The target is Elastase-1.

Target sequence: MAESRIVNEPRSKNPLVKAIRELLEHRALWLYLLTDEAAKAGADPAAFAPAAVKRCGLFQGAELVAKGGGTNSLKSLKKGLFGKPAQMVFEMDVKDVQDDRFELEFHYCPLVKAWQKQGCTDEEISNLCDWAMCGDRGIGEAYGCDLDLPKTIARGDDVCHLIYHR

Starting antibody Fv, with heavy and light chains each numbered sequentially: VH: QVQLKQSGPGLVAPSQSLSITCTVSGFSSNSFGASWVRQPPGKGLEWLGVIYTSGDTYYNSALKSRLTISKDNSKSQVFLKMNSLQSEDTARYYCASFSSLRPVMQYWGQGTSVTVSA VL: DVLMTQSPLSLPVSLGDQASISCRSSQSLETEYGHYYLEWYLQKPGQSPKLLIYKLSELYSGVPNRFSGSGSGTDFTLKISRVEAEDLGVYYCFQKNYTPHTFGGGTKLEIK

Co-folded model of the target and the binder:
């Protein structure tokens, strides 16, 4: 069997978690298929996909800030977007939650799983993940925060390591 | 439209180094990768290596000690350097580029004919 | 390194014939979900190679549908349903499942 550096297997078999993962896989499939069709048509997805996904993240972040009462506290971000359902879906380990710093790890990524099922190469998955993370950067920007990603499953790391900070 | 233009020497003395520049135009961004392929006269294609959009490089295992592939995103250029050339390195050298999502050799340069002779 | 062996080395045809070119790998190219990173290239006389097929069976943009790719495991085939003059040249298979990436030795499609 051909080798891949990406290891991405879920531990949970919960039916509700599986149903939510399928919706996220569907979203990831749209990103892949639209960018792949753009490439077939002669466009360069790197010229537009980061900007489009970031715009999505800015809209989501503005909505989350409003629902949290207008606060830029990262405790509010954790509550609004990284609650128990999301934690189960991505198999998260929340490390630190402060007003100005939020650190967590993902042990599973349904987006990467969707791209693996499509037969994307490790390099394709790495690029798709970089574009998808522009959404999370947009959400961070709405809170006045940067996002660091020292590790990602898409690059072959054992986790996605996310650090929101200001 | 994507175009690749190659430059470099045509005649190289034994034991000298080869440097080829591939200039890429027509992509909408600086996010591209490239592969290098050579073809000795009358023979088949031989893959030399690849540089991905990330900058990660991978090389032909037999030639790895003599090859360097690099790029300059700001100039949209990819470089091949090969040291210690011998007569069996005589070939046409191609660059081929790809967009960030489809890392397949979709656009090819015209090739650079390199002859190694005393 | 994965060895890619093509057959035949030369395939003489008449225009309008069906042509079939074989490529065999020294180890399986199948990925976890049953995908293959196998490609086919055509090099016409005096020209740079051109991509025909990627990921086993996906036609590259602008490639006529008389070309098709198939296979599994270690055995792969490129078929041309009706050979046209523009199809003449040397065909190469290429695998990207393992580093280093490797070409087959080539198959020359030529007129009888």

All structures and binding changes here come from a computer model judging predicted interfaces, not from measurement.

## Round 1: light 55 and 97

The first swaps are light K55M + N97E. K55, in CDR-L2, forms a salt bridge with target E124, and N97, in CDR-L3, rests against target A2.

The predicted loss is large, and the starting design stays as the reference. The model cannot place this variant reliably, so there are no new contacts to read. Removing a positive charge and adding a negative one may suit this acidic surface poorly, but the two effects cannot be separated.

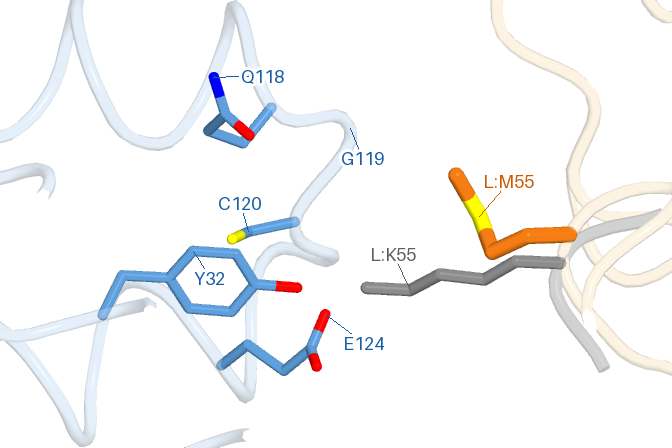
Light K55M near target Y32, Q118, G119 and E124, with the old side chain gray, the new one orange and target residues blue. The close-ups each come from a single predicted structure, whose polar contacts are dashed; the text goes by what most predictions agree on, which may be fewer bonds.

## Round 2: heavy 103 and light 35

Next comes heavy P103D + light H35Y. P103, in CDR-H3, leans on target E124, while H35, in CDR-L1, hydrogen-bonds to the backbone of target K117 and G119.

This pair is predicted to bind more tightly and becomes the reference. D103 hydrogen-bonds to target T121 and, through its backbone, to E124. Proline has no amide hydrogen to donate, so replacing it plausibly helps. Y35 bonds to the target backbone at K117 and Q118, and heavy R102 gains a salt bridge with target D36.

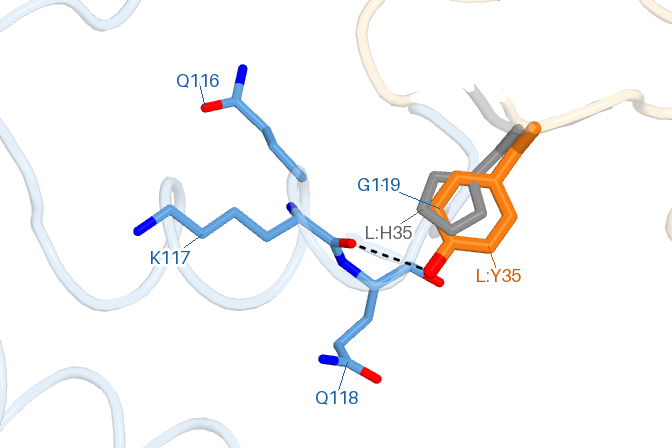
Light H35Y beside target Q116 to G119.

## Round 3: heavy 98 and light 97

In heavy F98R + light N97S, the phenylalanine has no lasting target contact, while the asparagine touches target A2 and shares a backbone hydrogen bond with E3.

The result is a predicted gain, and both swaps carry forward. R98 forms a salt bridge with target E123, and S97 keeps the asparagine's contacts with a smaller side chain. Either the added charge or an easier fit against the target's N-terminus could be responsible.

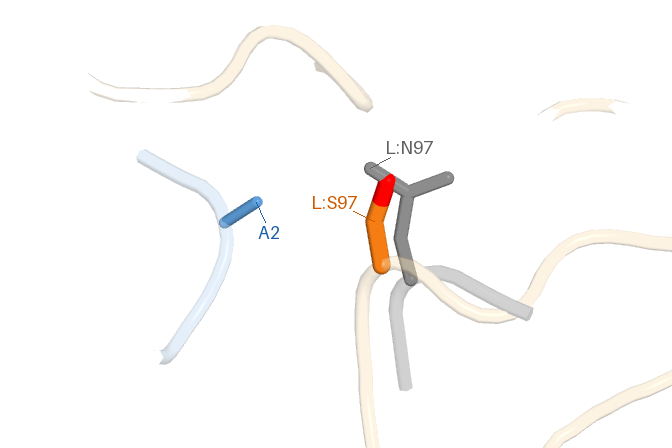
Light N97S next to target A2.

## Round 4: heavy 98 and light 35

Heavy R98G + light Y35H removes the arginine paired with target E123 and restores histidine where tyrosine lies along target K117 to G119.

The combination is predicted to be advantageous and becomes the reference. G98 makes no sustained contact, so the salt bridge was dispensable. H35 recovers its bond to the target's G119 backbone, while heavy L101 and R102 gain hydrogen bonds to target N127 and Y32, respectively. Glycine may let CDR-H3 settle better, though histidine could equally contribute.

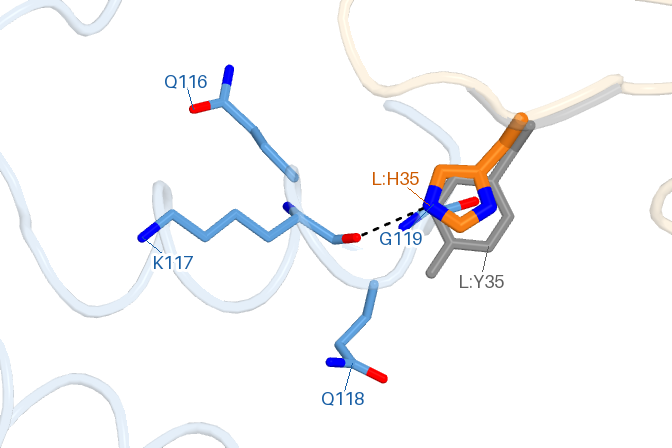
Light Y35H alongside target Q116 to G119.

## Round 5: heavy 103 and light 97

The swaps are heavy D103K + light S97N. D103 bonds to target T121 and E124, and S97 holds target A2 and E3.

Binding is predicted to be far weaker, and neither is kept. K103 only touches E123, and N97 just grazes the N-terminal segment. Lysine might seem a natural partner for two glutamates, but this site appears to value hydrogen-bond geometry over opposite charge.

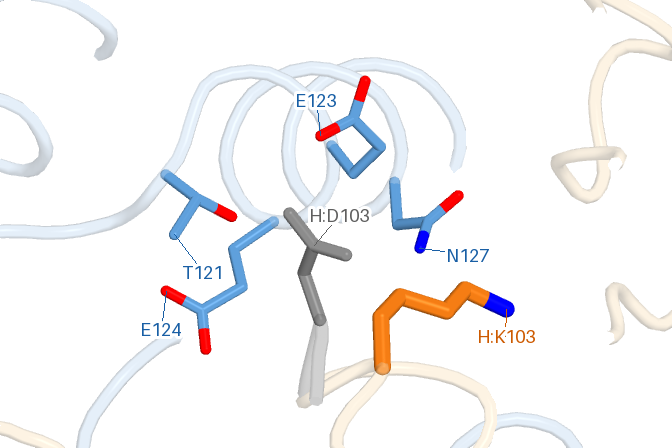
Heavy D103K among target T121, E123, E124 and N127.

## Round 6: heavy 52 and light 35

Heavy Y52W + light H35Y enlarges two rings. Y52, in CDR-H2, sits against target E123, and H35 bonds to the target's K117 and G119 backbone.

The model predicts a loss, so the reference stands. W52 reaches further, to target R5 and D122, but heavy T53 loses its hydrogen bonds to E123, and Y35 lacks the G119 bond. Extra surface probably fails to repay those polar contacts.

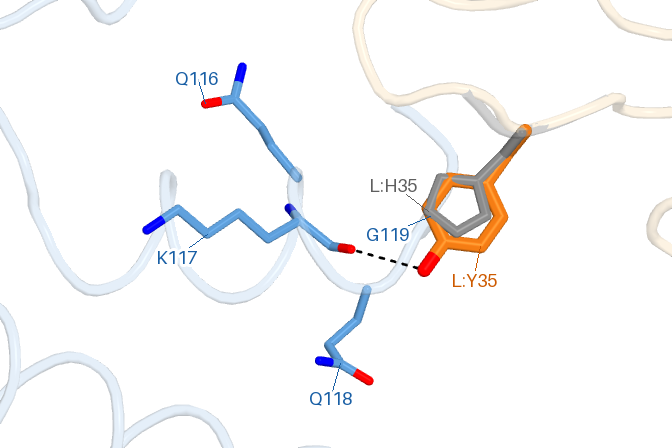
Light H35Y with target Q116, K117, Q118 and G119.

## Round 7: heavy 103 and light 37

Heavy D103E + light Y37F lengthens the acid that bonds to target T121 and removes the CDR-L1 hydroxyl that bonds to the backbone of target G119 and C120.

The pair is predicted to be damaging and is dropped. E103 reproduces the aspartate's contacts, whereas F37 stays against the loop without hydrogen-bonding to it. The missing hydroxyl is the likelier cause, although it is not tested alone.

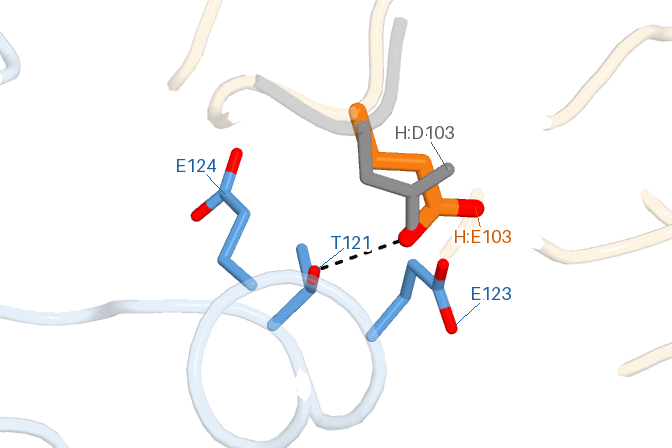
Heavy D103E beside target T121, E123 and E124.

## Round 8: heavy 53 and 58

Heavy T53S + Y58N trims CDR-H2. T53 bonds to target E123 through both backbone and side chain, and Y58 only brushes target R5.

Predicted binding is about the same, and the reference is retained. S53 keeps both bonds, while N58 has no persistent contact. The threonine methyl and tyrosine ring seem to contribute little.

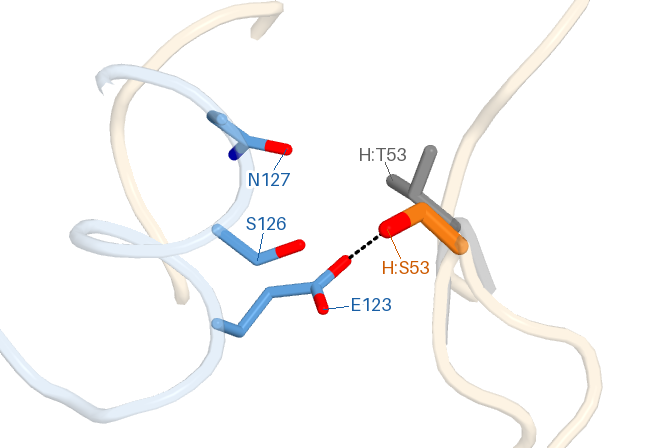
Heavy T53S near target E123, S126 and N127.

## Round 9: heavy 58 and light 97

Heavy Y58D + light S97T replaces the tyrosine at the edge of target R5 and the serine against target A2 and E3.

This variant is predicted to bind more weakly and is set aside. D58 makes a salt bridge with R5, but T97 loses the E3 backbone bond, and heavy L101 and R102 lose their bonds to target N127 and Y32. A peripheral ion pair apparently cannot offset these losses.

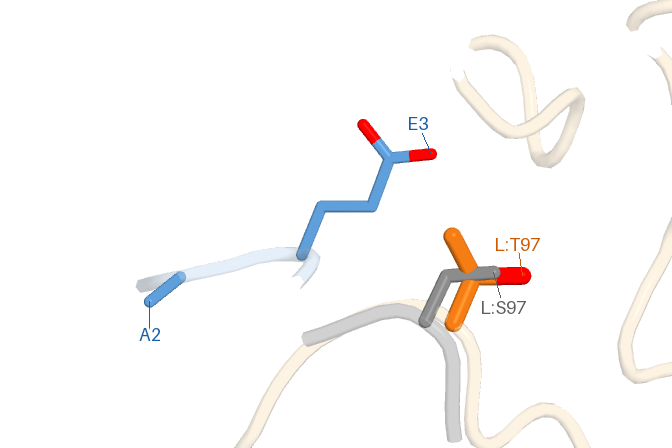
Light S97T against target A2 and E3.

## Round 10: heavy 52 and 100

In heavy Y52W + S100P, the tyrosine contacts target E123. The CDR-H3 serine bonds to target D44, the A46 backbone and N127, and touches W131.

A predicted loss leaves the reference in place. P100 keeps N127 and W131 but, lacking a hydroxyl, gives up D44 and A46. W52 again spreads wider while heavy T53 loses a bond to E123. Both swaps plausibly cost something.

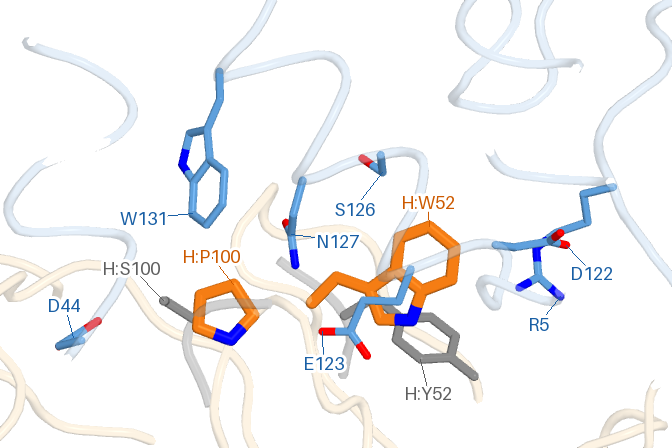
Heavy S100P and Y52W with target R5, D44, E123, N127 and W131.

## Round 11: light 33 and 35

Light Y33S + H35T shrinks two CDR-L1 residues. Y33 bonds to target K113 and Q116 and lies against K117, while H35 bonds to the backbone at that helix's end.

The change is predicted to be severely damaging and is discarded. S33 scarcely reaches the target, and T35 merely touches G119. Both remain polar but are probably too short to replace the rings' bonds and packing.

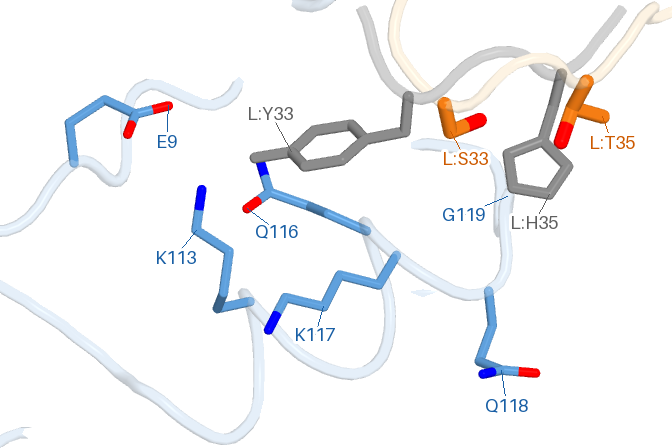
Light Y33S and H35T facing target K113 and Q116 to G119.

## Round 12: heavy 100 and light 97

Heavy S100T + light S97N enlarges two serines, the first contacting target D44, A46, N127 and W131, the second A2 and E3.

Weaker binding is predicted, so both serines stay. T100 preserves the hydrogen bonds but trades W131 for closer contact with A46. N97 again loses the E3 backbone bond, suggesting that serine fits this version of the interface better.

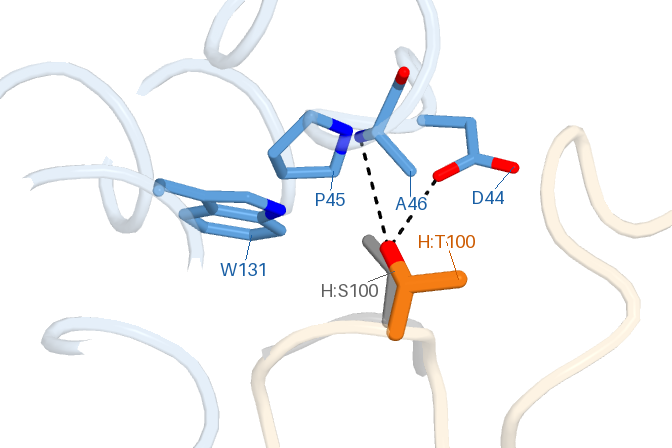
Heavy S100T among target D44, P45, A46 and W131.

## Round 13: light 55 and 61

Light K55I + S61Q alters CDR-L2. In the reference, K55 bonds to the backbone of target Q118, and S61 skims target K40.

The swaps are predicted to be tolerated, without displacing the reference. I55 rests on target G119, and Q61 meets K40. Light 55 apparently needs no charge here, perhaps because it no longer pairs with E124 as it did at the start.

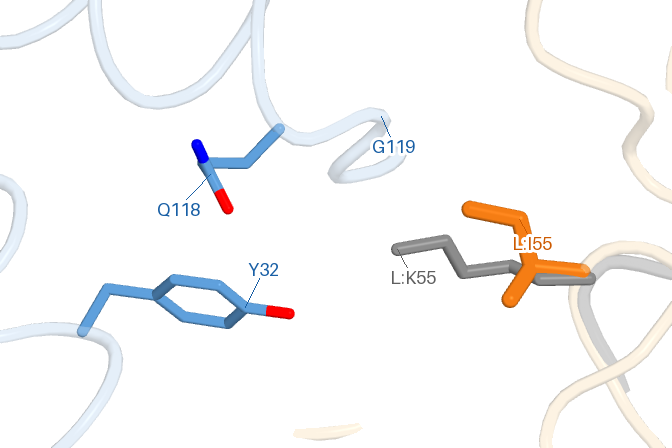
Light K55I near target Y32, Q118 and G119.

## Round 14: light 31 and 97

Light T31D + S97V changes two residues that touch target A2, with S97 also bonding to the E3 backbone.

The outcome is a predicted loss, and neither carries forward. V97 retains the serine's contacts, but D31 largely leaves A2, and light E30 loses its backbone bond to that residue. A carboxylate may be a poor neighbour for the alanine methyl.

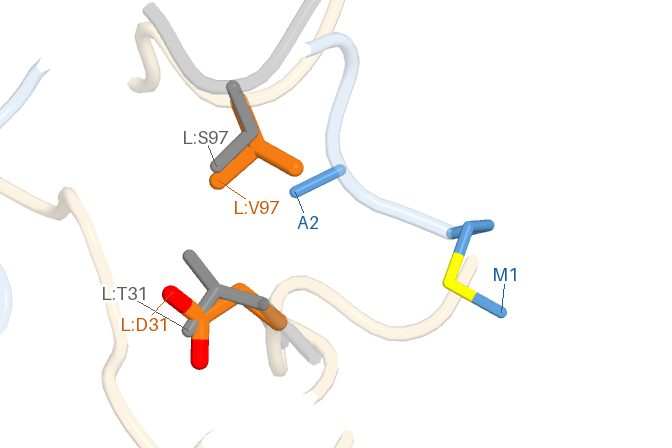
Light S97V and T31D beside target M1 and A2.

## Round 15: light 33 and 35

Light Y33E + H35K puts charges in place of the rings that bond to target K113, Q116, K117 and G119.

The design is predicted to bind more weakly, leaving the reference unchanged. E33 touches Q116 and K117 without forming a salt bridge, and K35 touches only G119. Flexible chains seem unable to reproduce the rings' well-placed hydrogen bonds.

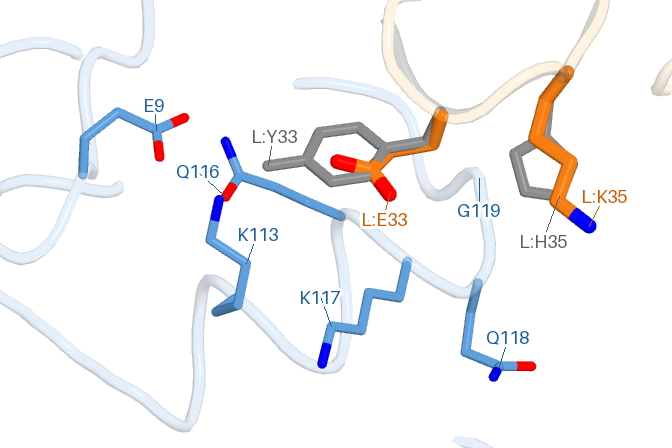
Light Y33E and H35K opposite target K113 and Q116 to G119.

## Round 16: heavy 52 and 103

Heavy Y52T + D103H replaces the ring against target E123 and the acid bonded to target T121 and E124.

The predicted loss is large, and the pair is rejected. T52 still touches E123, but H103 loses both hydrogen bonds, as lysine did. That recurrence points toward position 103, without clearing T52.

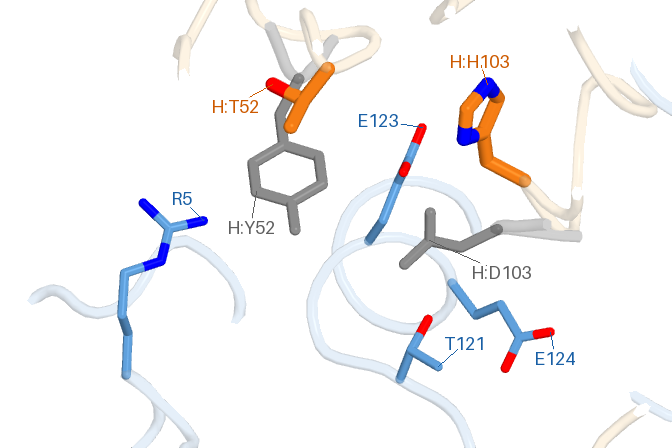
Heavy D103H and Y52T near target R5, T121, E123 and E124.

## The resulting design

The best design is the round 4 reference, carrying heavy F98G + P103D and light N97S. It is predicted to bind far more tightly than the start, with a confidently modelled interface.

Final sequence: VH: QVQLKQSGPGLVAPSQSLSITCTVSGFSSNSFGASWVRQPPGKGLEWLGVIYTSGDTYYNSALKSRLTISKDNSKSQVFLKMNSLQSEDTARYYCASGSSLRDVMQYWGQGTSVTVSA VL: DVLMTQSPLSLPVSLGDQASISCRSSQSLETEYGHYYLEWYLQKPGQSPKLLIYKLSELYSGVPNRFSGSGSGTDFTLKISRVEAEDLGVYYCFQKSYTPHTFGGGTKLEIK

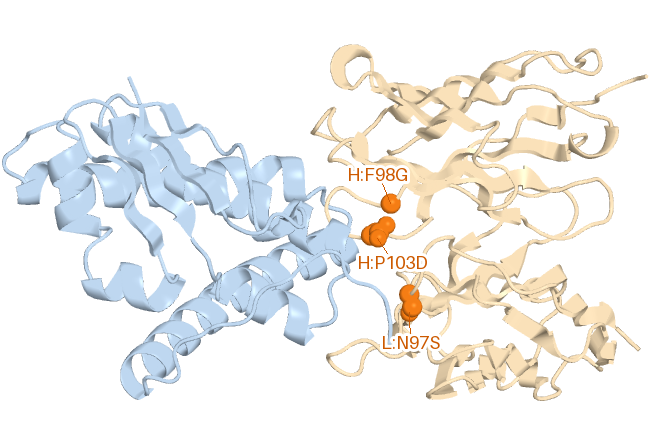
The whole final complex, with the target pale blue, the binder pale orange and side chains that differ from the start as orange spheres.

## What the target wants

The predictions favor precise hydrogen bonding around target K113 to N127, although every round pairs swaps, so individual preferences remain inferences. In the heavy chain, that means a short acid at 103 for target T121, a small hydroxyl at 100 for D44 and A46, and another at 53 for E123. Heavy L101 supplies hydrophobic bulk against target Y32, L128 and W131, and R102 pairs with D36 and E124, though neither is varied. Heavy 98 needs no side chain.

In the light chain, the predictions favor polar rings, Y33, H35 and Y37, against the target's helix end and following loop. T31 and a small S97 suit its N-terminus. Heavy 58 and light 55 and 61 appear more forgiving.

Designs fare worse in the model with lysine or histidine at heavy 103, tryptophan at heavy 52, larger residues at light 97, or CDR-L1 stripped of its rings or the Y37 hydroxyl. Avoid adding a salt bridge or more surface at the expense of existing hydrogen bonds.